Student: How does a nanobody grip a site where greasy side chains sit among charged and polar ones? The target is acylphosphatase from Tephritidae fruit flies.

Target sequence: MSVELPKPRVKKVELYACEFEISARVPRELFNQFLENEINELGIRGWAQEIDDGCIKGRLEGEISKMDKLKAVLRNSPQFGSKIIGTVFGELRKIQKYTGIKFEIIC

Starting nanobody: EVQLVESGGGLVQPGGSLTLSCAASGFTFSPFIMAWYRQAPGKKRELVAYINIDGPPYYMKSVKGRFTISRDNAKNSVYLQMNSLRAEDTAVYYCAAAQEGETYLYWGQGTLVTVSS

This is the structural model for those sequences.
Amino acid sequence: MSVELPKPRVKKVELYACEFEISARVPRELFNQFLENEINELGIRGWAQEIDDGCIKGRLEGEISKMDKLKAVLRNSPQFGSKIIGTVFGELRKIQKYTGIKFEIIC
Amino acid sequence: EVQLVESGGGLVQPGGSLTLSCAASGFTFSPFIMAWYRQAPGKKRELVAYINIDGPPYYMKSVKGRFTISRDNAKNSVYLQMNSLRAEDTAVYYCAAAQEGETYLYWGQGTLVTVSS
């Protein structure tokens, strides 16, 4: 019978981190720059590396809402469609601050 | 043998316009992706824009709203209309293309664009 009060809305941004992997059947030099642009435009930070199987693996840091937008971009990309063949986002973990100033794919 | 031949580069003043063209030959089917990259001296080659055979164009932030990529699939050609040119647009511009399923790009030889007063 009791009504729980809504949790207070915190005005400060809560930050999370997760590991991720993405595979696409698109030339890597093209896909990597597309991905960097999209992630940085969302204000997500982090890093990734290409691995031997044509997969990009790394870490994302940012707001959950921005990470959800990134997932939507990858799922519904009008430029690539089904050429993005796999996306894996790991467990979200709360963090206190960013570890860097941008997202970058490291050769 | 695949060949990509760029043309249309030259000297232009800031605020000016220039159209680049790239003709592709030697592909069995129309390229799935055609793209423009650029490289300024001492810098990494960077994507400018690309266009899929079926999809809308994609632009990097630095050129969005100023540049327009288009393609003519019957001619296997891609174009880059560059407007409101700035000194930082000075670079060798490369055409690139790939067929479906390829993980690498074929590259043209490049065409120089110089934006200078």

Tutor: It has to cover hydrocarbon without stranding polar groups. All structures and outcomes here are computational estimates, and none has been measured. Numbering is sequential along each chain. Swaps are always in the binder, made on the best design so far, called the template.

Student: Leu105 in CDR3 rests on target Pro27. What does Leu105Ala do?

Tutor: It ranks far worse. No reliable pose emerges, but alanine is probably too short to cover the proline.

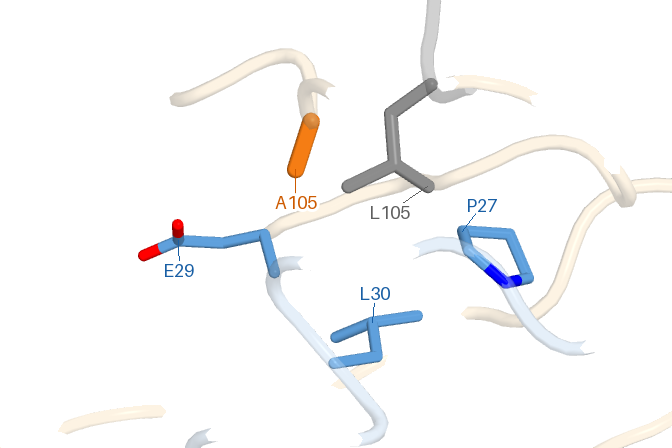
Leu105Ala is shown with the old side chain gray, the new one orange, and target Pro27, Glu29 and Leu30 blue. Throughout, dashed lines are the polar contacts of just the one model drawn; only those that persist from model to model count as bonds in the text.

Student: And Tyr50Gln + Glu102Tyr? Tyr50 in CDR2 contacts target Leu30, Gln79 and Phe80, while Glu102 in CDR3 grazes target Val26 and Pro27.

Tutor: The predicted effect is strongly negative, and the complex is uncertain. Polar glutamine may suit that greasy patch poorly, though either swap could be responsible.

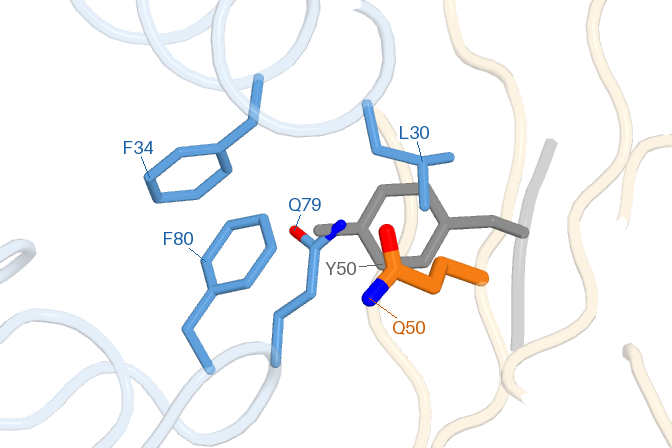
Tyr50Gln appears beside target Leu30, Gln79 and Phe80.

Student: What about Asn52Met + Tyr58Phe in CDR2? Asn52 hydrogen-bonds to the target's Gln79 backbone. Tyr58 bonds to target Asn37 and Glu38 and leans on Phe34 and Gln79.

Tutor: That is computed to be unfavorable. The binder's placement is unclear, but both swaps remove hydrogen-bonding groups, a plausible cost.

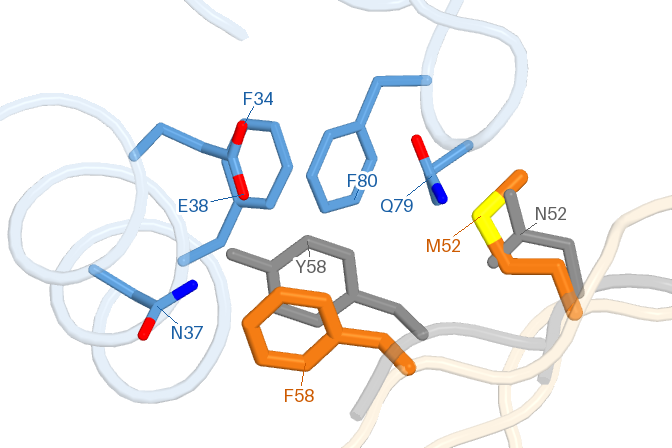
Asn52Met + Tyr58Phe is drawn with target Asn37, Glu38 and Gln79.

Student: Tyr50Thr + Tyr104Ile changes the ring on target Leu30 and Phe80, plus a CDR3 residue that brushes target Pro27. How does it fare?

Tutor: Predicted binding is weaker, with no dependable pose. Threonine may not reach the patch, although its effect isn't isolated.

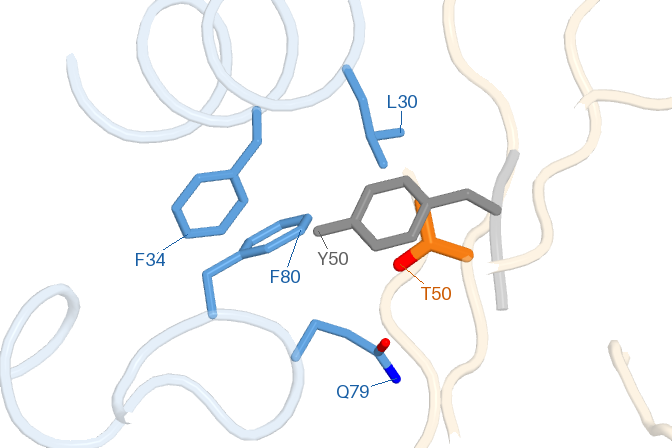
Tyr50Thr is shown near target Leu30, Gln79 and Phe80.

Student: How about Ile33Trp + Tyr104Leu? Ile33 in CDR1 touches target Leu30, and Tyr104 skims target Pro27.

Tutor: This mutant ranks better and becomes the template. Trp33 spans target Val26, Pro27, Leu30 and Phe80, while Leu104 makes no lasting contact. Binder Leu105 also reaches target Leu30, though a few contacts elsewhere lapse. The broad indole probably buries more hydrophobic surface, but this pair alone can't assign credit.

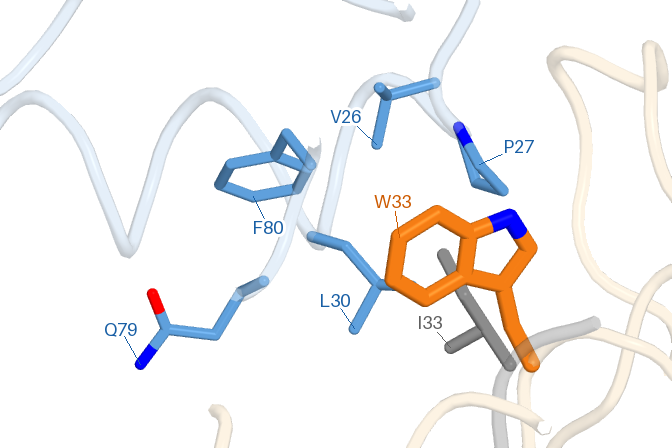
Ile33Trp appears among target Val26, Pro27, Leu30 and Phe80.

Student: Trp33 and Tyr50 now share target Leu30 and Phe80. What happens with Trp33Val + Tyr50Lys?

Tutor: Predicted binding is much weaker, and no trustworthy arrangement emerges. Shrinking one side chain and putting a charge beside hydrocarbon could both hurt.

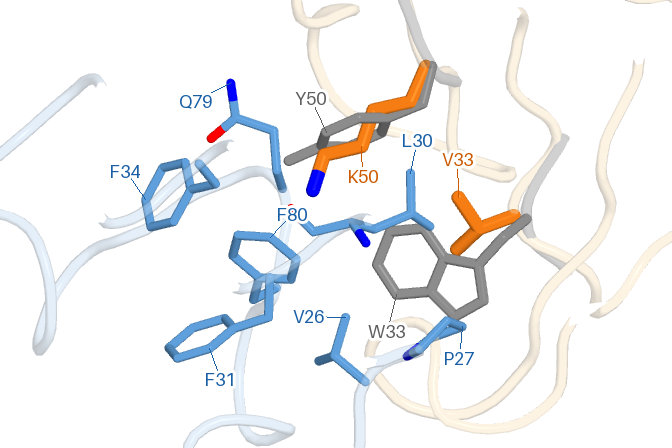
Trp33Val + Tyr50Lys is laid onto the template's pose near target Leu30 and Phe80.

Student: And Tyr58Phe alone, at the tyrosine that bonds to target Asn37 and Glu38?

Tutor: It ranks worse. The ring still touches target Phe34 and Asn37, but both hydrogen bonds vanish, and binder Leu105 and Trp107 lose contacts too. The hydroxyl apparently matters against this polar stretch of helix.

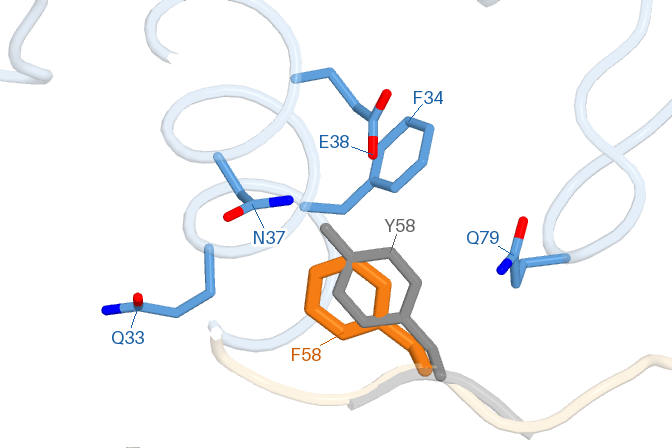
Tyr58Phe is drawn beside target Phe34, Asn37 and Glu38.

Student: What does Trp33Ile do, replacing the ring across target Val26, Pro27, Leu30 and Phe80?

Tutor: It is computed to be highly unfavorable, with no settled pose. Since Leu104 stays, this points to tryptophan as the source of the earlier gain.

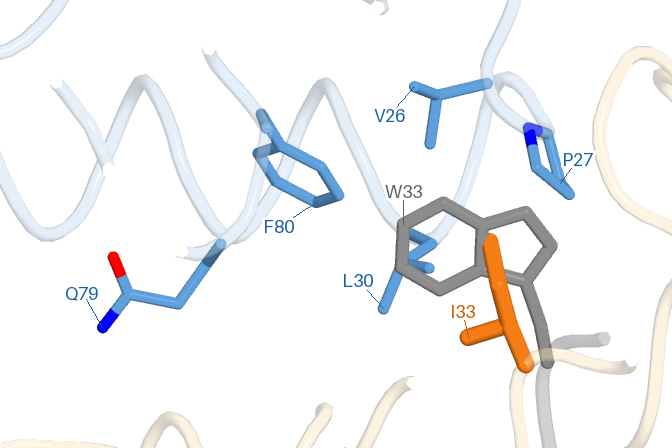
Trp33Ile is shown with target Val26, Pro27, Leu30 and Phe80.

Student: Consider Met34Ser + Thr103Leu. Met34 in CDR1 has no regular target contact, and Thr103 in CDR3 hydrogen-bonds to target Arg28, backbone to backbone.

Tutor: The predicted effect is positive, so both swaps join the template. Leu103 keeps that bond and adds packing against target Arg25 and Asp53, while Ser34 makes no steady contact. Even charged residues have carbon segments that leucine can cover, which may explain the gain, though serine could contribute indirectly.

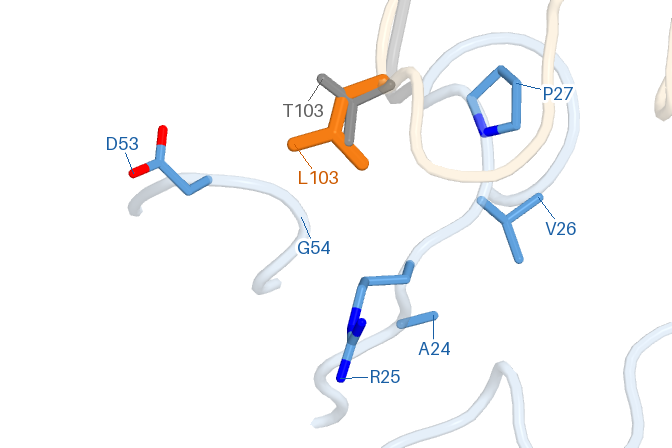
Thr103Leu appears near target Arg25 and Asp53.

Student: Pro56 in CDR2 lies against target Pro78. What about Pro56Leu?

Tutor: Predicted binding weakens. Leucine touches both Pro78 and Gln79 on the target, but binder Phe32 and Trp33 lose target Lys83. Proline's rigidity may help position the binder.

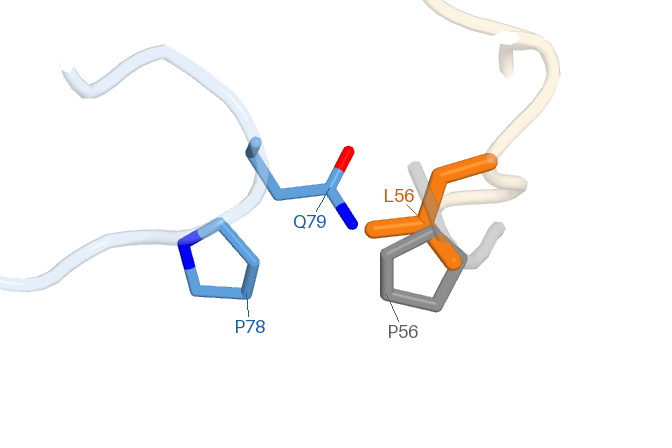
Pro56Leu is drawn with target Pro78 and Gln79.

Student: And Pro56Tyr, at that same contact?

Tutor: It also ranks worse. Tyrosine keeps target Pro78 and binder Asn52 gains contacts, yet the same packing on target Lys83 disappears. Local gains seem to come at a price elsewhere.

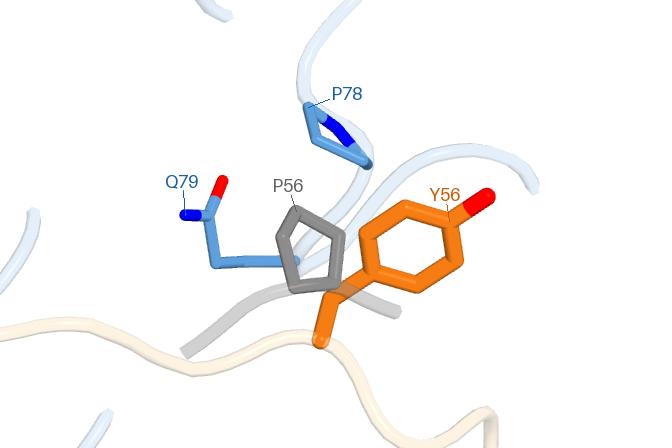
Pro56Tyr is shown beside target Pro78 and Gln79.

Student: What of Trp33Ile + Leu105Phe? Trp33 covers its hydrophobic patch plus target Lys83, and Leu105 meets target Pro27.

Tutor: The pair is computed to be unfavorable. Both new residues touch only Pro27 and Leu30 on the target, and several framework hydrogen bonds go. A ring at 105 apparently can't replace tryptophan's reach.

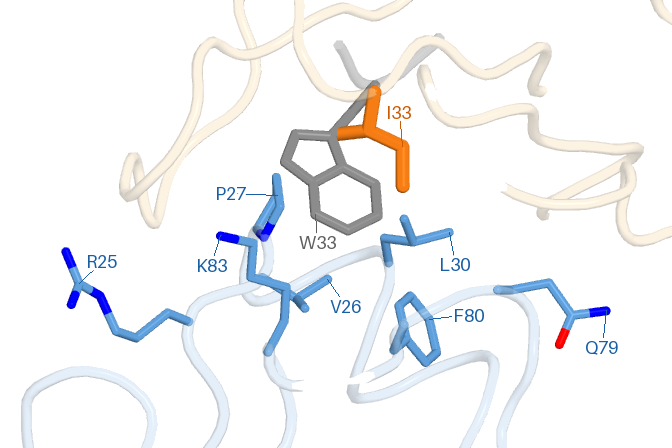
Trp33Ile appears with target Pro27, Leu30, Phe80 and Lys83.

Student: And Ala35Ile + Leu103Val? Ala35 in CDR1 hardly reaches target Leu30, and Leu103 covers target Arg25 and Asp53.

Tutor: This mutant ranks far worse. Ile35 now presses on target Leu30, while Val103 keeps the backbone bond and target Asp53 but loses Arg25. Crowding at 35 or shorter reach at 103 may contribute, but the contacts don't explain so large a drop.

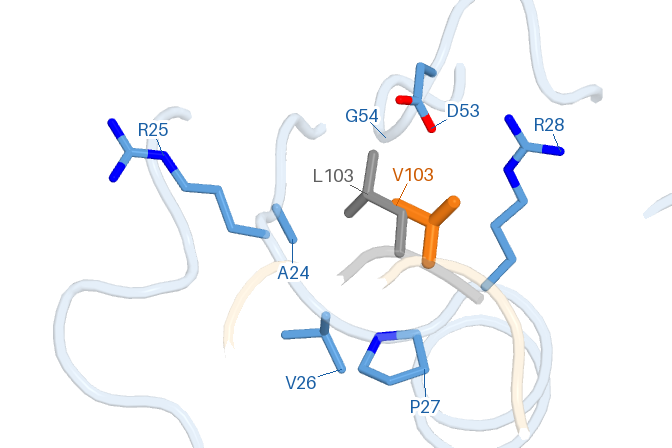
Leu103Val is drawn near target Arg25, Arg28 and Asp53.

Student: How does Trp33Ile alone fare on this template, where the ring stretches from target Val26 to Lys83?

Tutor: The predicted effect is negative. Isoleucine retains only target Leu30, presumably leaving much of the patch uncovered.

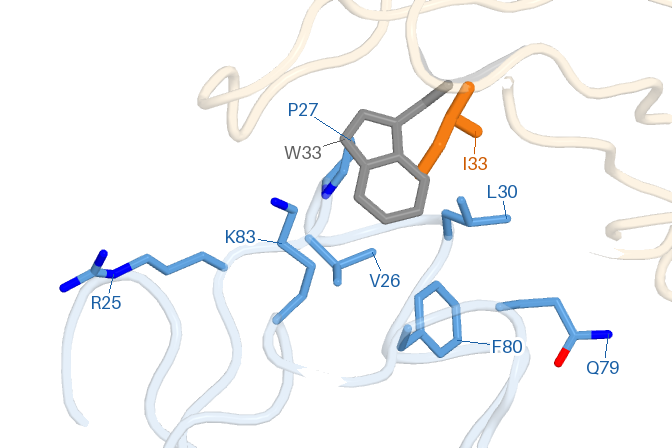
Trp33Ile is shown among target Val26, Leu30, Phe80 and Lys83.

Student: And Trp33Leu, facing the same surface?

Tutor: It ranks worse too. Leucine likewise holds only target Leu30, suggesting that greasiness without breadth is insufficient.

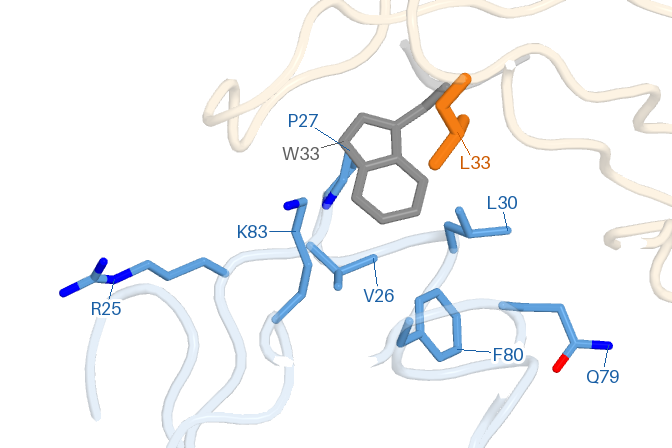
Trp33Leu appears beside target Val26, Leu30, Phe80 and Lys83.

Student: What about Tyr58Glu + Leu103Ser? Tyr58 engages target Phe34, Asn37, Glu38 and Gln79, and Leu103 lies on target Arg25 and Asp53.

Tutor: Predicted binding is weaker. Glu58 touches only target Gln79, and Ser103 keeps just its backbone bond. Lost packing, lost hydrogen bonds and repulsion from target Glu38 could all contribute.

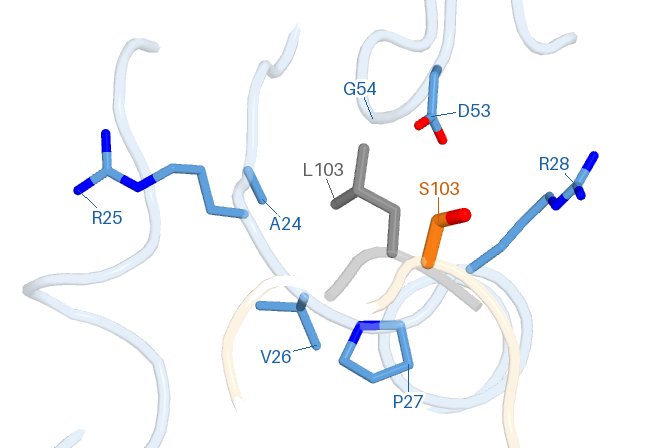
Leu103Ser is drawn with target Arg25, Arg28 and Asp53.

Student: And Pro56Phe + Pro57His? The first proline meets target Pro78, and the second grazes target Gln79.

Tutor: That is computed to be very unfavorable. No pose is reliable, but replacing both prolines may loosen CDR2.

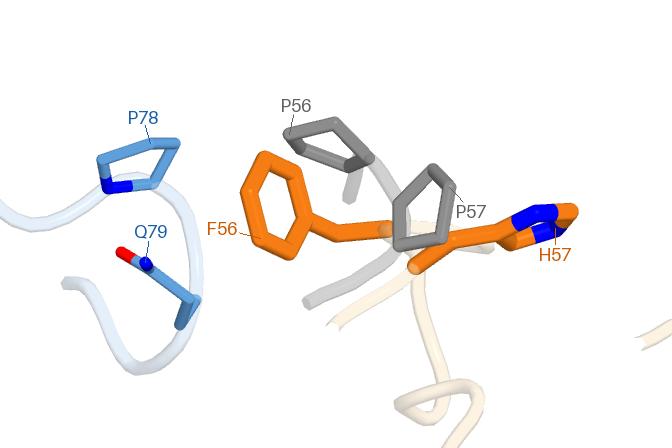
Pro56Phe + Pro57His is shown near target Pro78 and Gln79.

Student: What does Tyr50Met do, where tyrosine touches target Leu30, Gln79 and Phe80?

Tutor: Predicted binding is stronger, and the swap is kept. Methionine has the same partners, so contacts alone don't explain it. A flexible, nonpolar chain may fit more comfortably, consistent with the poorer mutants carrying glutamine, threonine or lysine here, though each had a second swap.

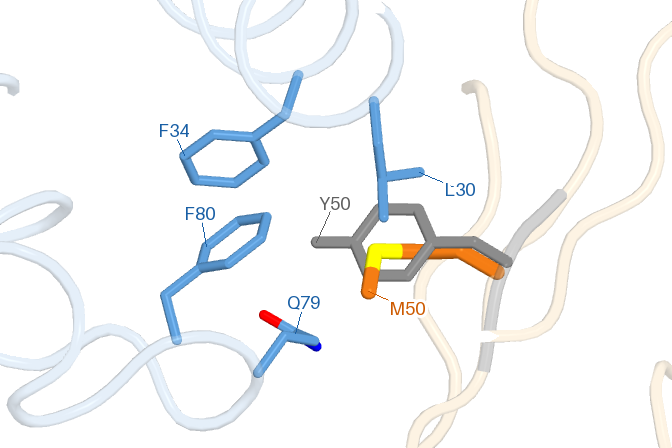
Tyr50Met appears with target Leu30, Gln79 and Phe80.

Student: Which design is best overall?

Tutor: The one carrying Ile33Trp + Met34Ser + Tyr50Met + Thr103Leu + Tyr104Leu. It ranks far better than the start, and its interface is confidently predicted.

Final sequence: EVQLVESGGGLVQPGGSLTLSCAASGFTFSPFWSAWYRQAPGKKRELVAMINIDGPPYYMKSVKGRFTISRDNAKNSVYLQMNSLRAEDTAVYYCAAAQEGELLLYWGQGTLVTVSS

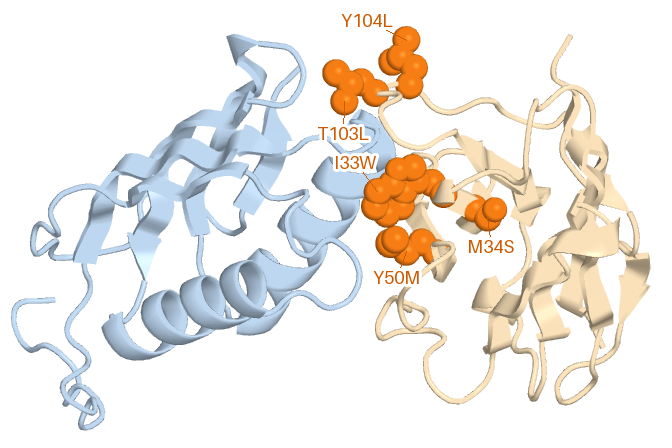
The final complex shows the target pale blue and the binder pale orange, with side chains that differ from the start as orange spheres.

Student: So what does this target want from a binder?

Tutor: The predictions favor hydrophobic cover around target Pro27, Leu30 and Phe80, from a broad tryptophan at binder position 33, methionine at 50 and leucine at 105. They also favor Tyr58, whose hydroxyl serves target Asn37 and Glu38, proline at 56, and probably leucine at 103. Salt bridges from binder Arg45 to target Glu29 and binder Glu100 to target Lys83 persist, though no swap tests them. The predictions argue against shrinking 33 or 105, removing the hydroxyl at 58, putting bulky residues at 56 and, less certainly, placing polar or charged ones at 50.